Nanobody substitutions against sterol carrier protein

Target, sterol carrier protein from Sulfobacillus: MNLEDILSRFVDQCNNNQRLQEMNRDWTRRIQLVADDAPVRYWIRSEAGQLTAGRGELDGVDLEVRAPLAILEGVFSGAMSPTEPYNAGDLMVRGHQDDVMRLDIITLLIWGE

Starting nanobody (both chains numbered sequentially): EVQLVESGGGLVQPGGSLTLSCAASGFTFSNNFMAWYRQAPGKKRELVAGIYTERLIVYMDSVKGRFTISRDNAKNSVYLQMNSLRAEDTAVYYCARRAPRWGPSSGSYISWGQGTLVTVSS

Here is the predicted structure of the unmutated complex.
Amino acid sequence: MNLEDILSRFVDQCNNNQRLQEMNRDWTRRIQLVADDAPVRYWIRSEAGQLTAGRGELDGVDLEVRAPLAILEGVFSGAMSPTEPYNAGDLMVRGHQDDVMRLDIITLLIWGE
Amino acid sequence: EVQLVESGGGLVQPGGSLTLSCAASGFTFSNNFMAWYRQAPGKKRELVAGIYTERLIVYMDSVKGRFTISRDNAKNSVYLQMNSLRAEDTAVYYCARRAPRWGPSSGSYISWGQGTLVTVSS
Repeated sequence: MNLEDILSRFVDQCNNNQRLQEMNRDWTRRIQLVADDAPVRYWIRSEAGQLTAGRGELDGVDLEVRAPLAILEGVFSGAMSPTEPYNAGDLMVRGHQDDVMRLDIITLLIWGE
Repeated sequence: EVQLVESGGGLVQPGGSLTLSCAASGFTFSNNFMAWYRQAPGKKRELVAGIYTERLIVYMDSVKGRFTISRDNAKNSVYLQMNSLRAEDTAVYYCARRAPRWGPSSGSYISWGQGTLVTVSS
């Protein structure tokens, strides 16, 4: 399963969660995912409580997540916590702290503690 | 050291109200998601309500409209106002803090208080 398929499943899980839809209703954000070890970029958009994902670059990026492709796949599939690669410097996040926290709470509500 | 101290539990009749309080120390309060969980006998601990800012508040479906979570960052405190209490709300209520997993961690990213018992009984 490649990152594009993983992101499609991730946004479907979010969109099927009523609490997430309510929580994200007024959260309009553009998230860029950058693979350090491949010439590809992906994105996640939040608008009106719905998430979408795709391949390519976005204008007006609010949050950027940068890591090797395997780490992006692990984190967004729920197989890996972002903490260890973040502490190791293999995963980098750029954006407002409130948006980073919201992404973390989204994953809490999908995959649990 | 992270410390979370709950208070405000007790015995209340159905339809009554209680306010739970949690005093926090040992971490940067304003950048942590604060939550109330509860555990009824024989059940798993479950998220009741959580708050980061006024724009990031979650409630479990069965308490929405009856419970209100709030925080006071100046006092390092989080509150749960519980109204229209029902027998099914009987549980030990735990204050919890959740550090972001997308950042530095020197320990567990979730910490728990000791719990405060709420009993709803006629």

All binding outcomes were computed from predicted structures, and nothing was measured.

The first variant combined Y52F and R55Y in CDR2. Binder Tyr52 had hydrogen-bonded to target Asp98, and binder Arg55 had formed a salt bridge with target Asp26. The predicted effect on binding was neutral, so the starting design remained the parent. Both interactions disappeared, suggesting that they mattered little, while the ring still lay against target Asp98 and Met101.

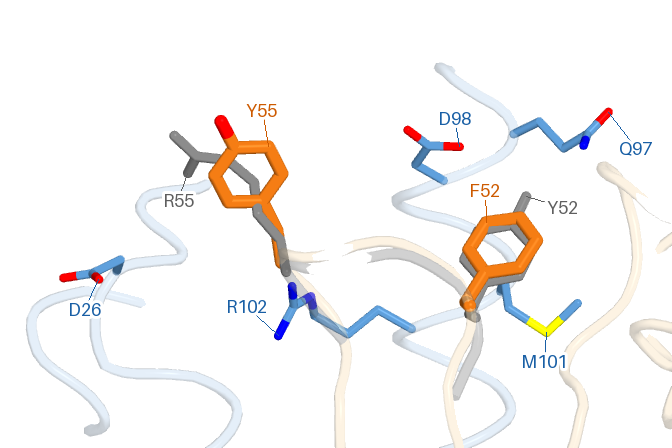
Y52F and R55Y near target Asp26, Asp98 and Met101, with old side chains gray, new ones orange and target residues blue. Each close-up shows one of several predicted models, with close polar atoms joined by dashes; only those that persist from model to model count as bonds in the text.

Y52F was next paired with P104N, at a CDR3 proline resting on target Tyr86. Swapped into the parent, the pair did not alter predicted binding and was not kept. Binder Asn104 made a backbone hydrogen bond to that tyrosine, and the hydroxyl at binder position 52 again looked dispensable.

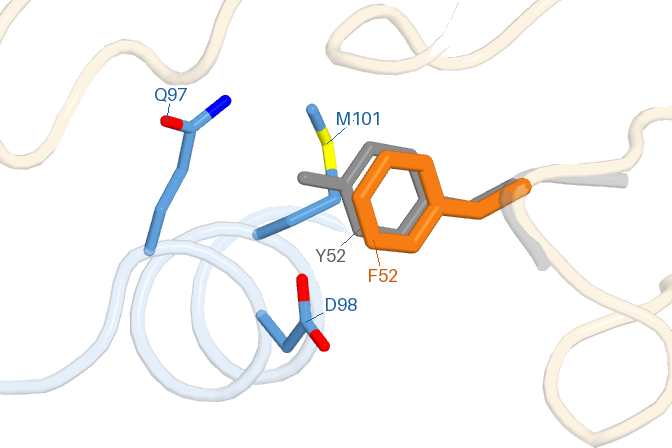
Y52F beside target Gln97, Asp98 and Met101.

Y52R and V58I replaced the same ring and a CDR2 valine touching target Met23. Modelled binding deteriorated versus the parent. The arginine formed a salt bridge with target Asp98 but left Met101, while the isoleucine added target Ile105 and Leu109. A charge pair may have been poor compensation for aromatic packing.

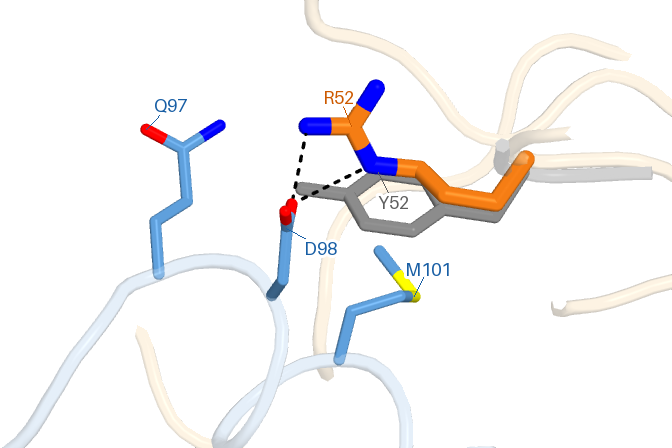
Y52R beside target Gln97, Asp98 and Met101.

N31W in CDR1 came with P100L and I110N in CDR3. The proline had rested on target Met101, while the other two made only glancing contacts. In summary, this was a predicted setback. The leucine added target Val100 and Asp104, but binder Phe33 lost target Met101 and binder Tyr52 lost target Asp98, perhaps displaced by the added bulk.

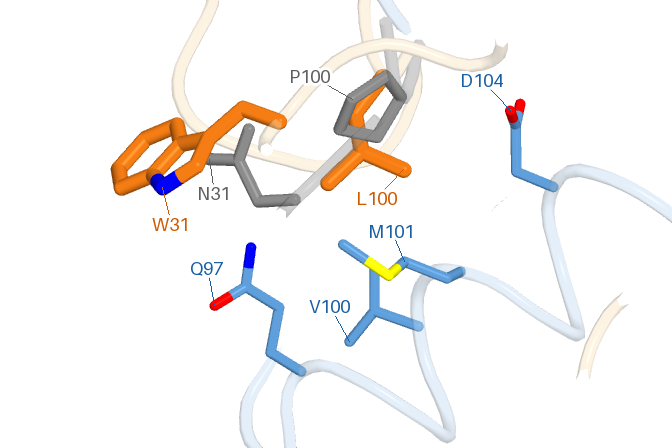
P100L and N31W near target Gln97, Val100, Met101 and Asp104.

F33L and L56F exchanged side-chain types between CDR1 and CDR2. The phenylalanine had covered target Met101 and Ile105, and the leucine target Met23 and Arg102. I read the prediction as a large loss for binding. Binder Leu33 kept only target Ile105. Although binder Phe56 reached all four residues, a ring there apparently could not stand in for the one removed.

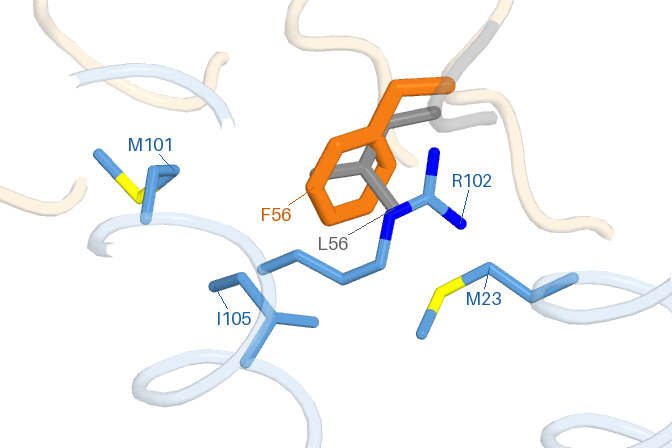
L56F among target Met23, Met101, Arg102 and Ile105.

Y59G and R101D changed a CDR2 tyrosine grazing target Arg19 and a CDR3 arginine bonded to target Thr83, Asp104 and Thr107. Predicted affinity was compromised. The glycine gained a backbone hydrogen bond to target Arg19, but the new aspartate sat close to target Asp104, probably turning a salt bridge into repulsion.

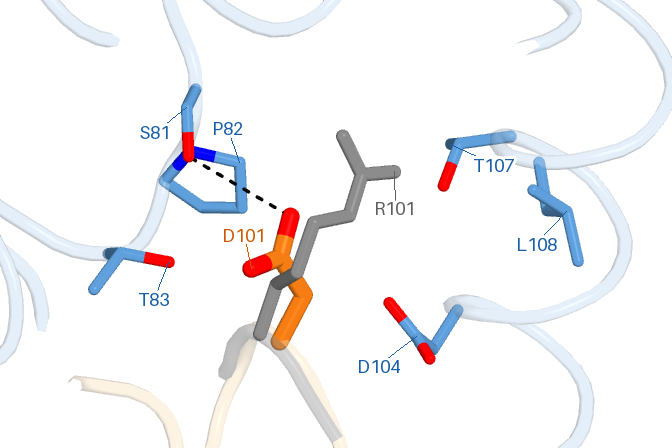
R101D near target Pro82, Thr83, Asp104 and Thr107.

Y52K, L56E and P104M altered residues that had leaned on target Met101, Met23 and Tyr86, respectively. The computed effect on binding was detrimental. The lysine and glutamate formed salt bridges with target Asp98 and Arg102, but all three of those packing contacts faded. The new charges probably did not repay the lost hydrophobic burial.

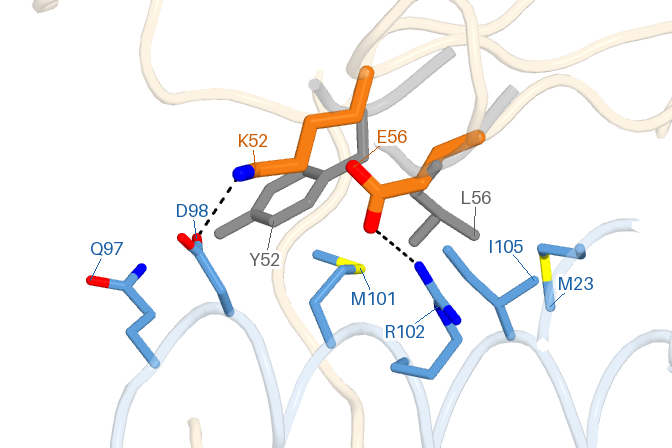
L56E and Y52K near target Met23, Asp98, Met101 and Arg102.

L56P, R101V and G103S replaced the leucine on target Met23, the arginine paired with target Asp104, and a CDR3 glycine skimming target Tyr86. Placed in the parent, they severely impaired predicted binding. No reliable binding geometry emerged, so contacts could not explain the result.

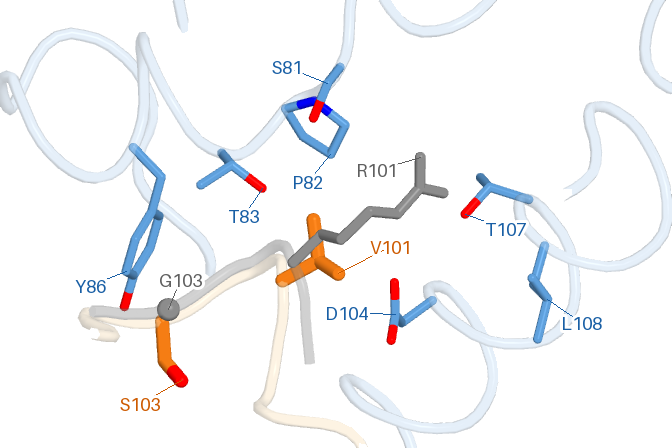
R101V and G103S with target Thr83, Tyr86 and Asp104.

F33D and S105Q changed the ring over target Met101 and Ile105 and a CDR3 serine near target Thr83 and Asn87. Modelled binding fell far below the parent's. The aspartate lost target Ile105, binder Arg98 lost its bridge to target Asp104, and the glutamine stayed peripheral. Placing a charge against a hydrophobic helix face was the likely cost.

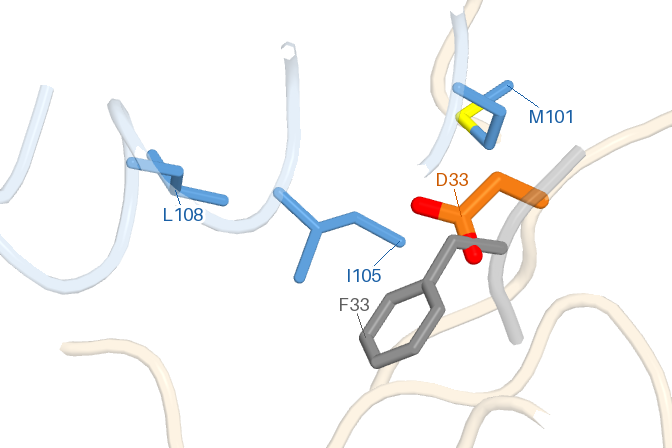
F33D beside target Met101, Ile105 and Leu108.

Y52S and R55I revisited the CDR2 partners of target Asp98 and Asp26. The prediction amounted to a setback. Neither new residue held a consistent target contact. Since aromatic replacements at both sites had been tolerated, losing the ring at binder position 52 was a plausible cause.

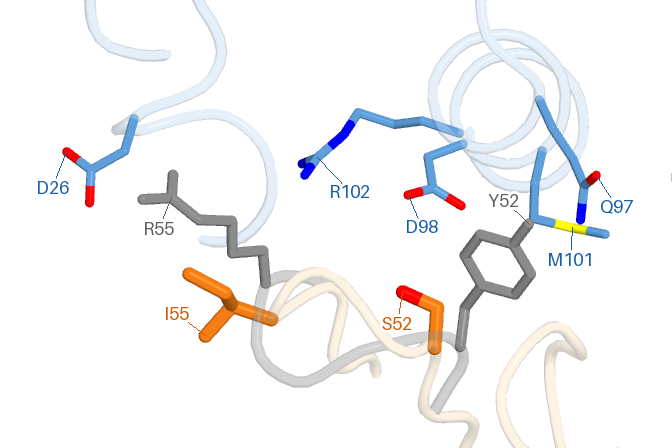
Y52S and R55I near target Asp26, Asp98, Met101 and Arg102.

P100N and W102F both lay in CDR3. The proline had touched target Met101, and the tryptophan had filled a hydrophobic pocket including target Val75, Pro82, Val93, Val100 and Leu103. I saw a large predicted gain, and this variant became the parent. The asparagine kept the proline's contact, and binder Asn31 gained a hydrogen bond to target Gln97. The phenylalanine touched less of the pocket but may have fitted more easily, although neither substitution was tested alone.

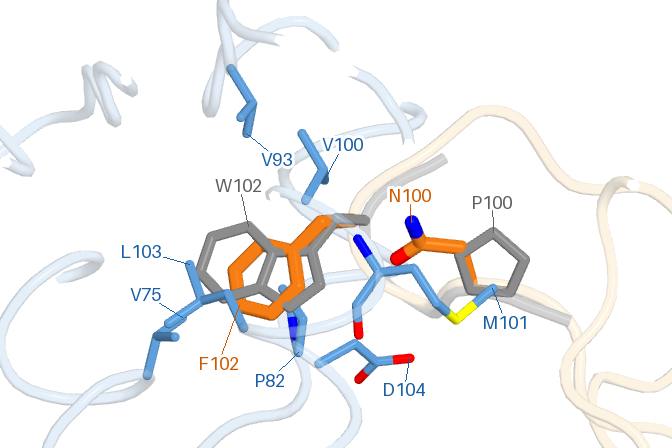
W102F and P100N among target Val75, Pro82, Val93, Met101 and Leu103.

Y59E and F102V replaced the tyrosine near target Arg19 and the new pocket ring. Expected affinity was reduced. The valine lost target Val75, Leu103 and Asp104, suggesting that it was too short for the pocket, while the glutamate remained at the margin.

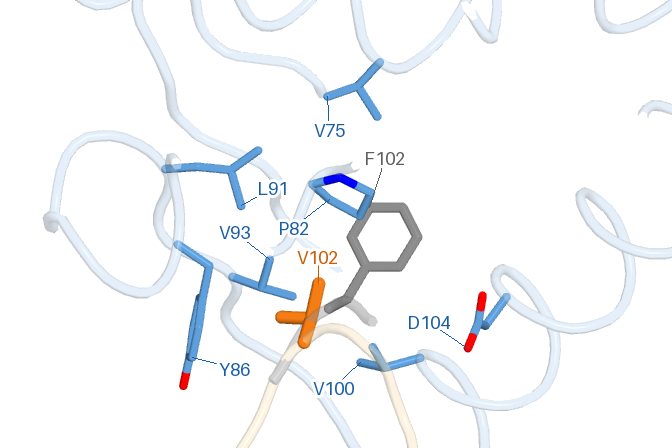
F102V among target Val75, Pro82, Tyr86, Val93 and Val100.

N31D and R55G changed residues hydrogen-bonded to target Gln97 and Arg102, respectively. The effect on modelled binding was neutral, and the parent stayed. Both bonds survived. Binder position 55 bonded through its backbone, which probably explained why its side chain could go.

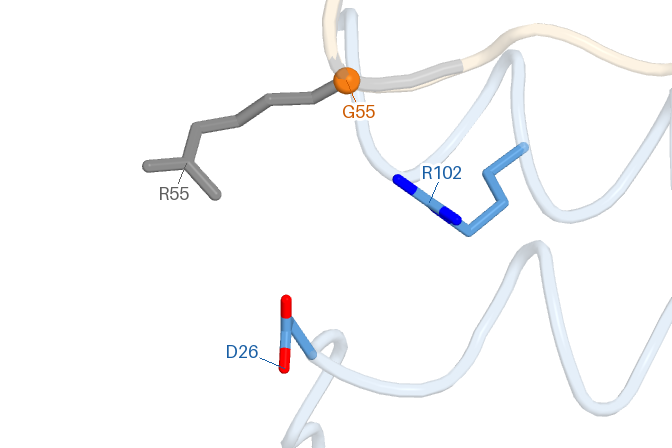
R55G near target Asp26 and Arg102.

Y52I and R98Y removed the ring on target Asp98 and Met101 and a CDR3 arginine bridging target Asp104 and Glu113. Introduced into the parent, they sharply weakened predicted binding. The complex was too uncertain to interpret, leaving the cause unresolved.

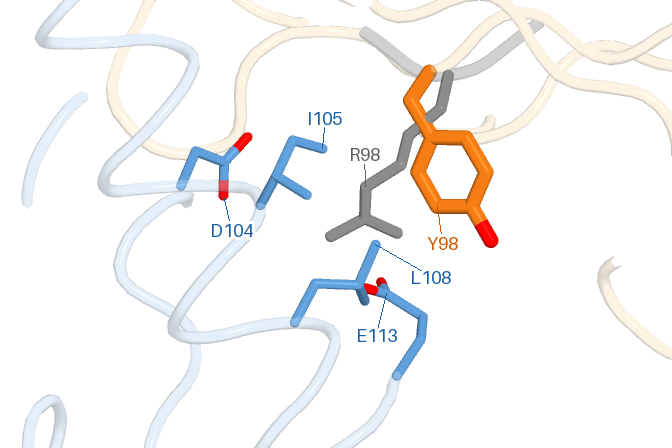
R98Y with target Asp104, Leu108 and Glu113.

F33M and P104I replaced the phenylalanine on target Met101 and Ile105 and the proline on target Tyr86. Computed binding deteriorated greatly against the parent. The methionine contacted target Leu108 instead, binder Tyr52 shifted toward target Asp104, and the isoleucine made little contact. A flexible chain may have failed to seat the interface as the ring had.

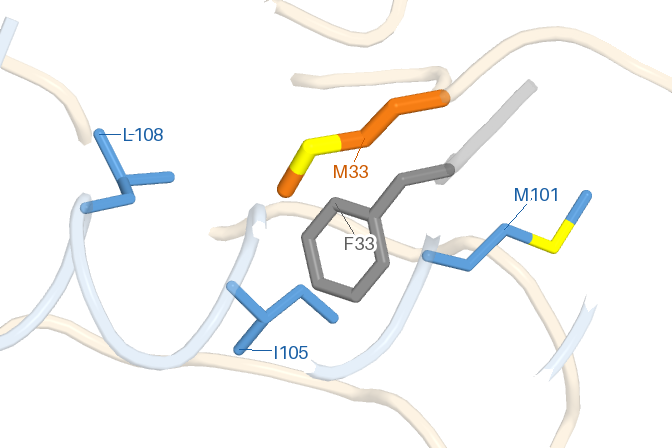
F33M beside target Met101, Ile105 and Leu108.

R55D, at the backbone contact with target Arg102, accompanied N100P, which restored proline against target Met101. Overall, this was a predicted step backward. Both contacts persisted and the proline added target Asp104, so the contacts offered no clear explanation. Either the lost asparagine or the added acid could have mattered.

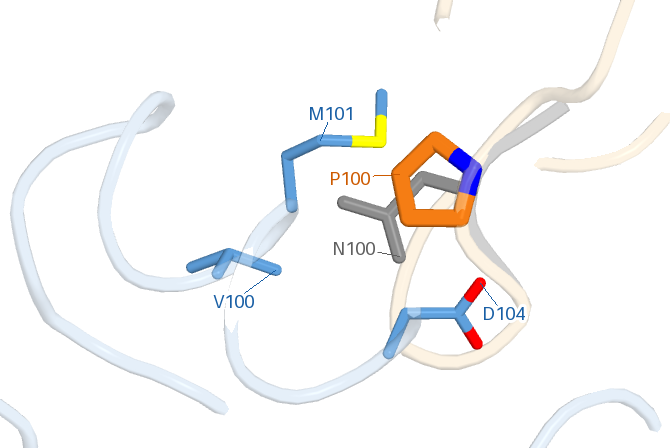
N100P beside target Val100, Met101 and Asp104.

T53N and V58D changed a CDR2 threonine just reaching target Asp98 and the valine on target Met23. As I read it, this was a predicted gain, and both were carried forward. The asparagine hydrogen-bonded to target Asp98. The aspartate formed a salt bridge with target Arg19, which also bonded to the backbones of binder Leu47 and Tyr59. This polar network probably helped because it spared the aromatic contacts.

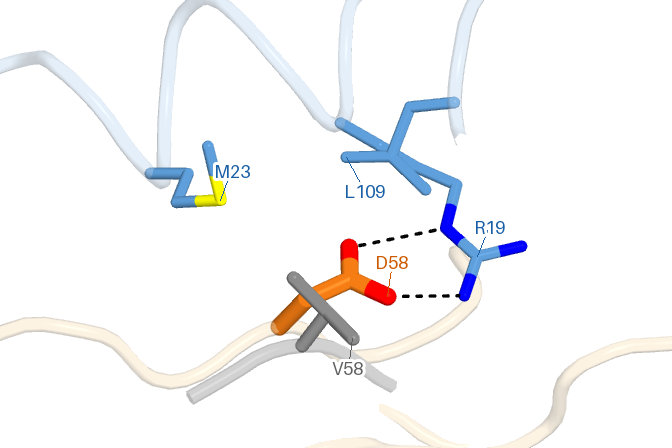
V58D near target Arg19, Met23 and Leu109.

N31E, R98H and I110S replaced the asparagine bonded to target Gln97, the arginine bridging target Asp104 and Glu113, and an isoleucine brushing that glutamate. Predicted affinity improved, and all three were kept. The Gln97 bond and both bridges were lost, but the histidine stayed on target Leu108 and the serine hydrogen-bonded to target Glu113. Binder Arg101 gained bonds to the backbone of target Asp104 and Gly112, hinting that CDR3 had settled better.

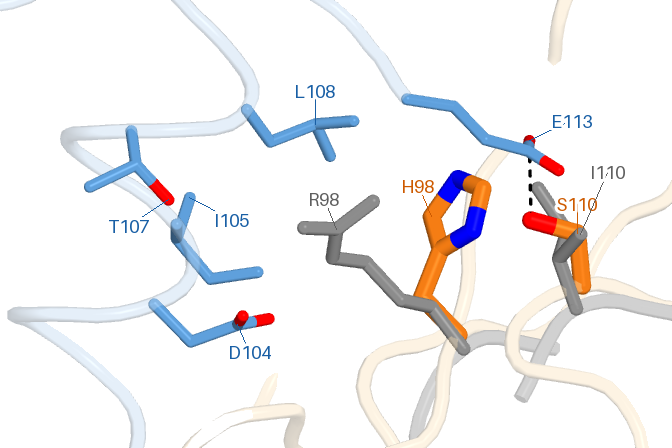
R98H and I110S near target Asp104, Leu108 and Glu113.

That variant was the best overall, with predicted binding far better than the start's and a confidently modelled interface. It carried N31E, T53N, V58D, R98H, P100N, W102F and I110S.

Final nanobody: EVQLVESGGGLVQPGGSLTLSCAASGFTFSENFMAWYRQAPGKKRELVAGIYNERLIDYMDSVKGRFTISRDNAKNSVYLQMNSLRAEDTAVYYCARHANRFGPSSGSYSSWGQGTLVTVSS

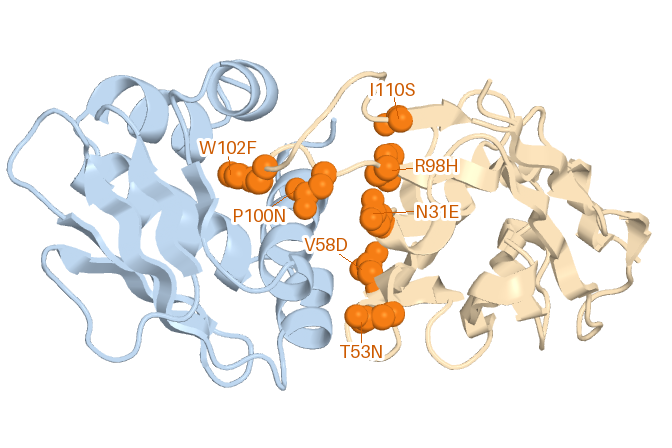
The final complex, with the target pale blue, the binder pale orange and side chains differing from the start as orange spheres.

Because substitutions came in groups, the preferences at single positions remained inferences. The predictions favored a binder with three aromatic anchors: Phe33 against target Ile105, tyrosine or phenylalanine at 52 against target Met101, and Phe102 in the hydrophobic pocket, accompanied by Asn100. They also favored keeping binder Leu56 on target Met23 and binder Arg101 paired with target Asp104.

Around that core, the predictions favored short polar side chains on the binder: Asn53 for target Asp98, Asp58 for target Arg19 and Ser110 for target Glu113, along with His98 on target Leu108. They disfavored variants that removed an anchor ring, even in exchange for a salt bridge, or that put an acid at binder position 33 or 101.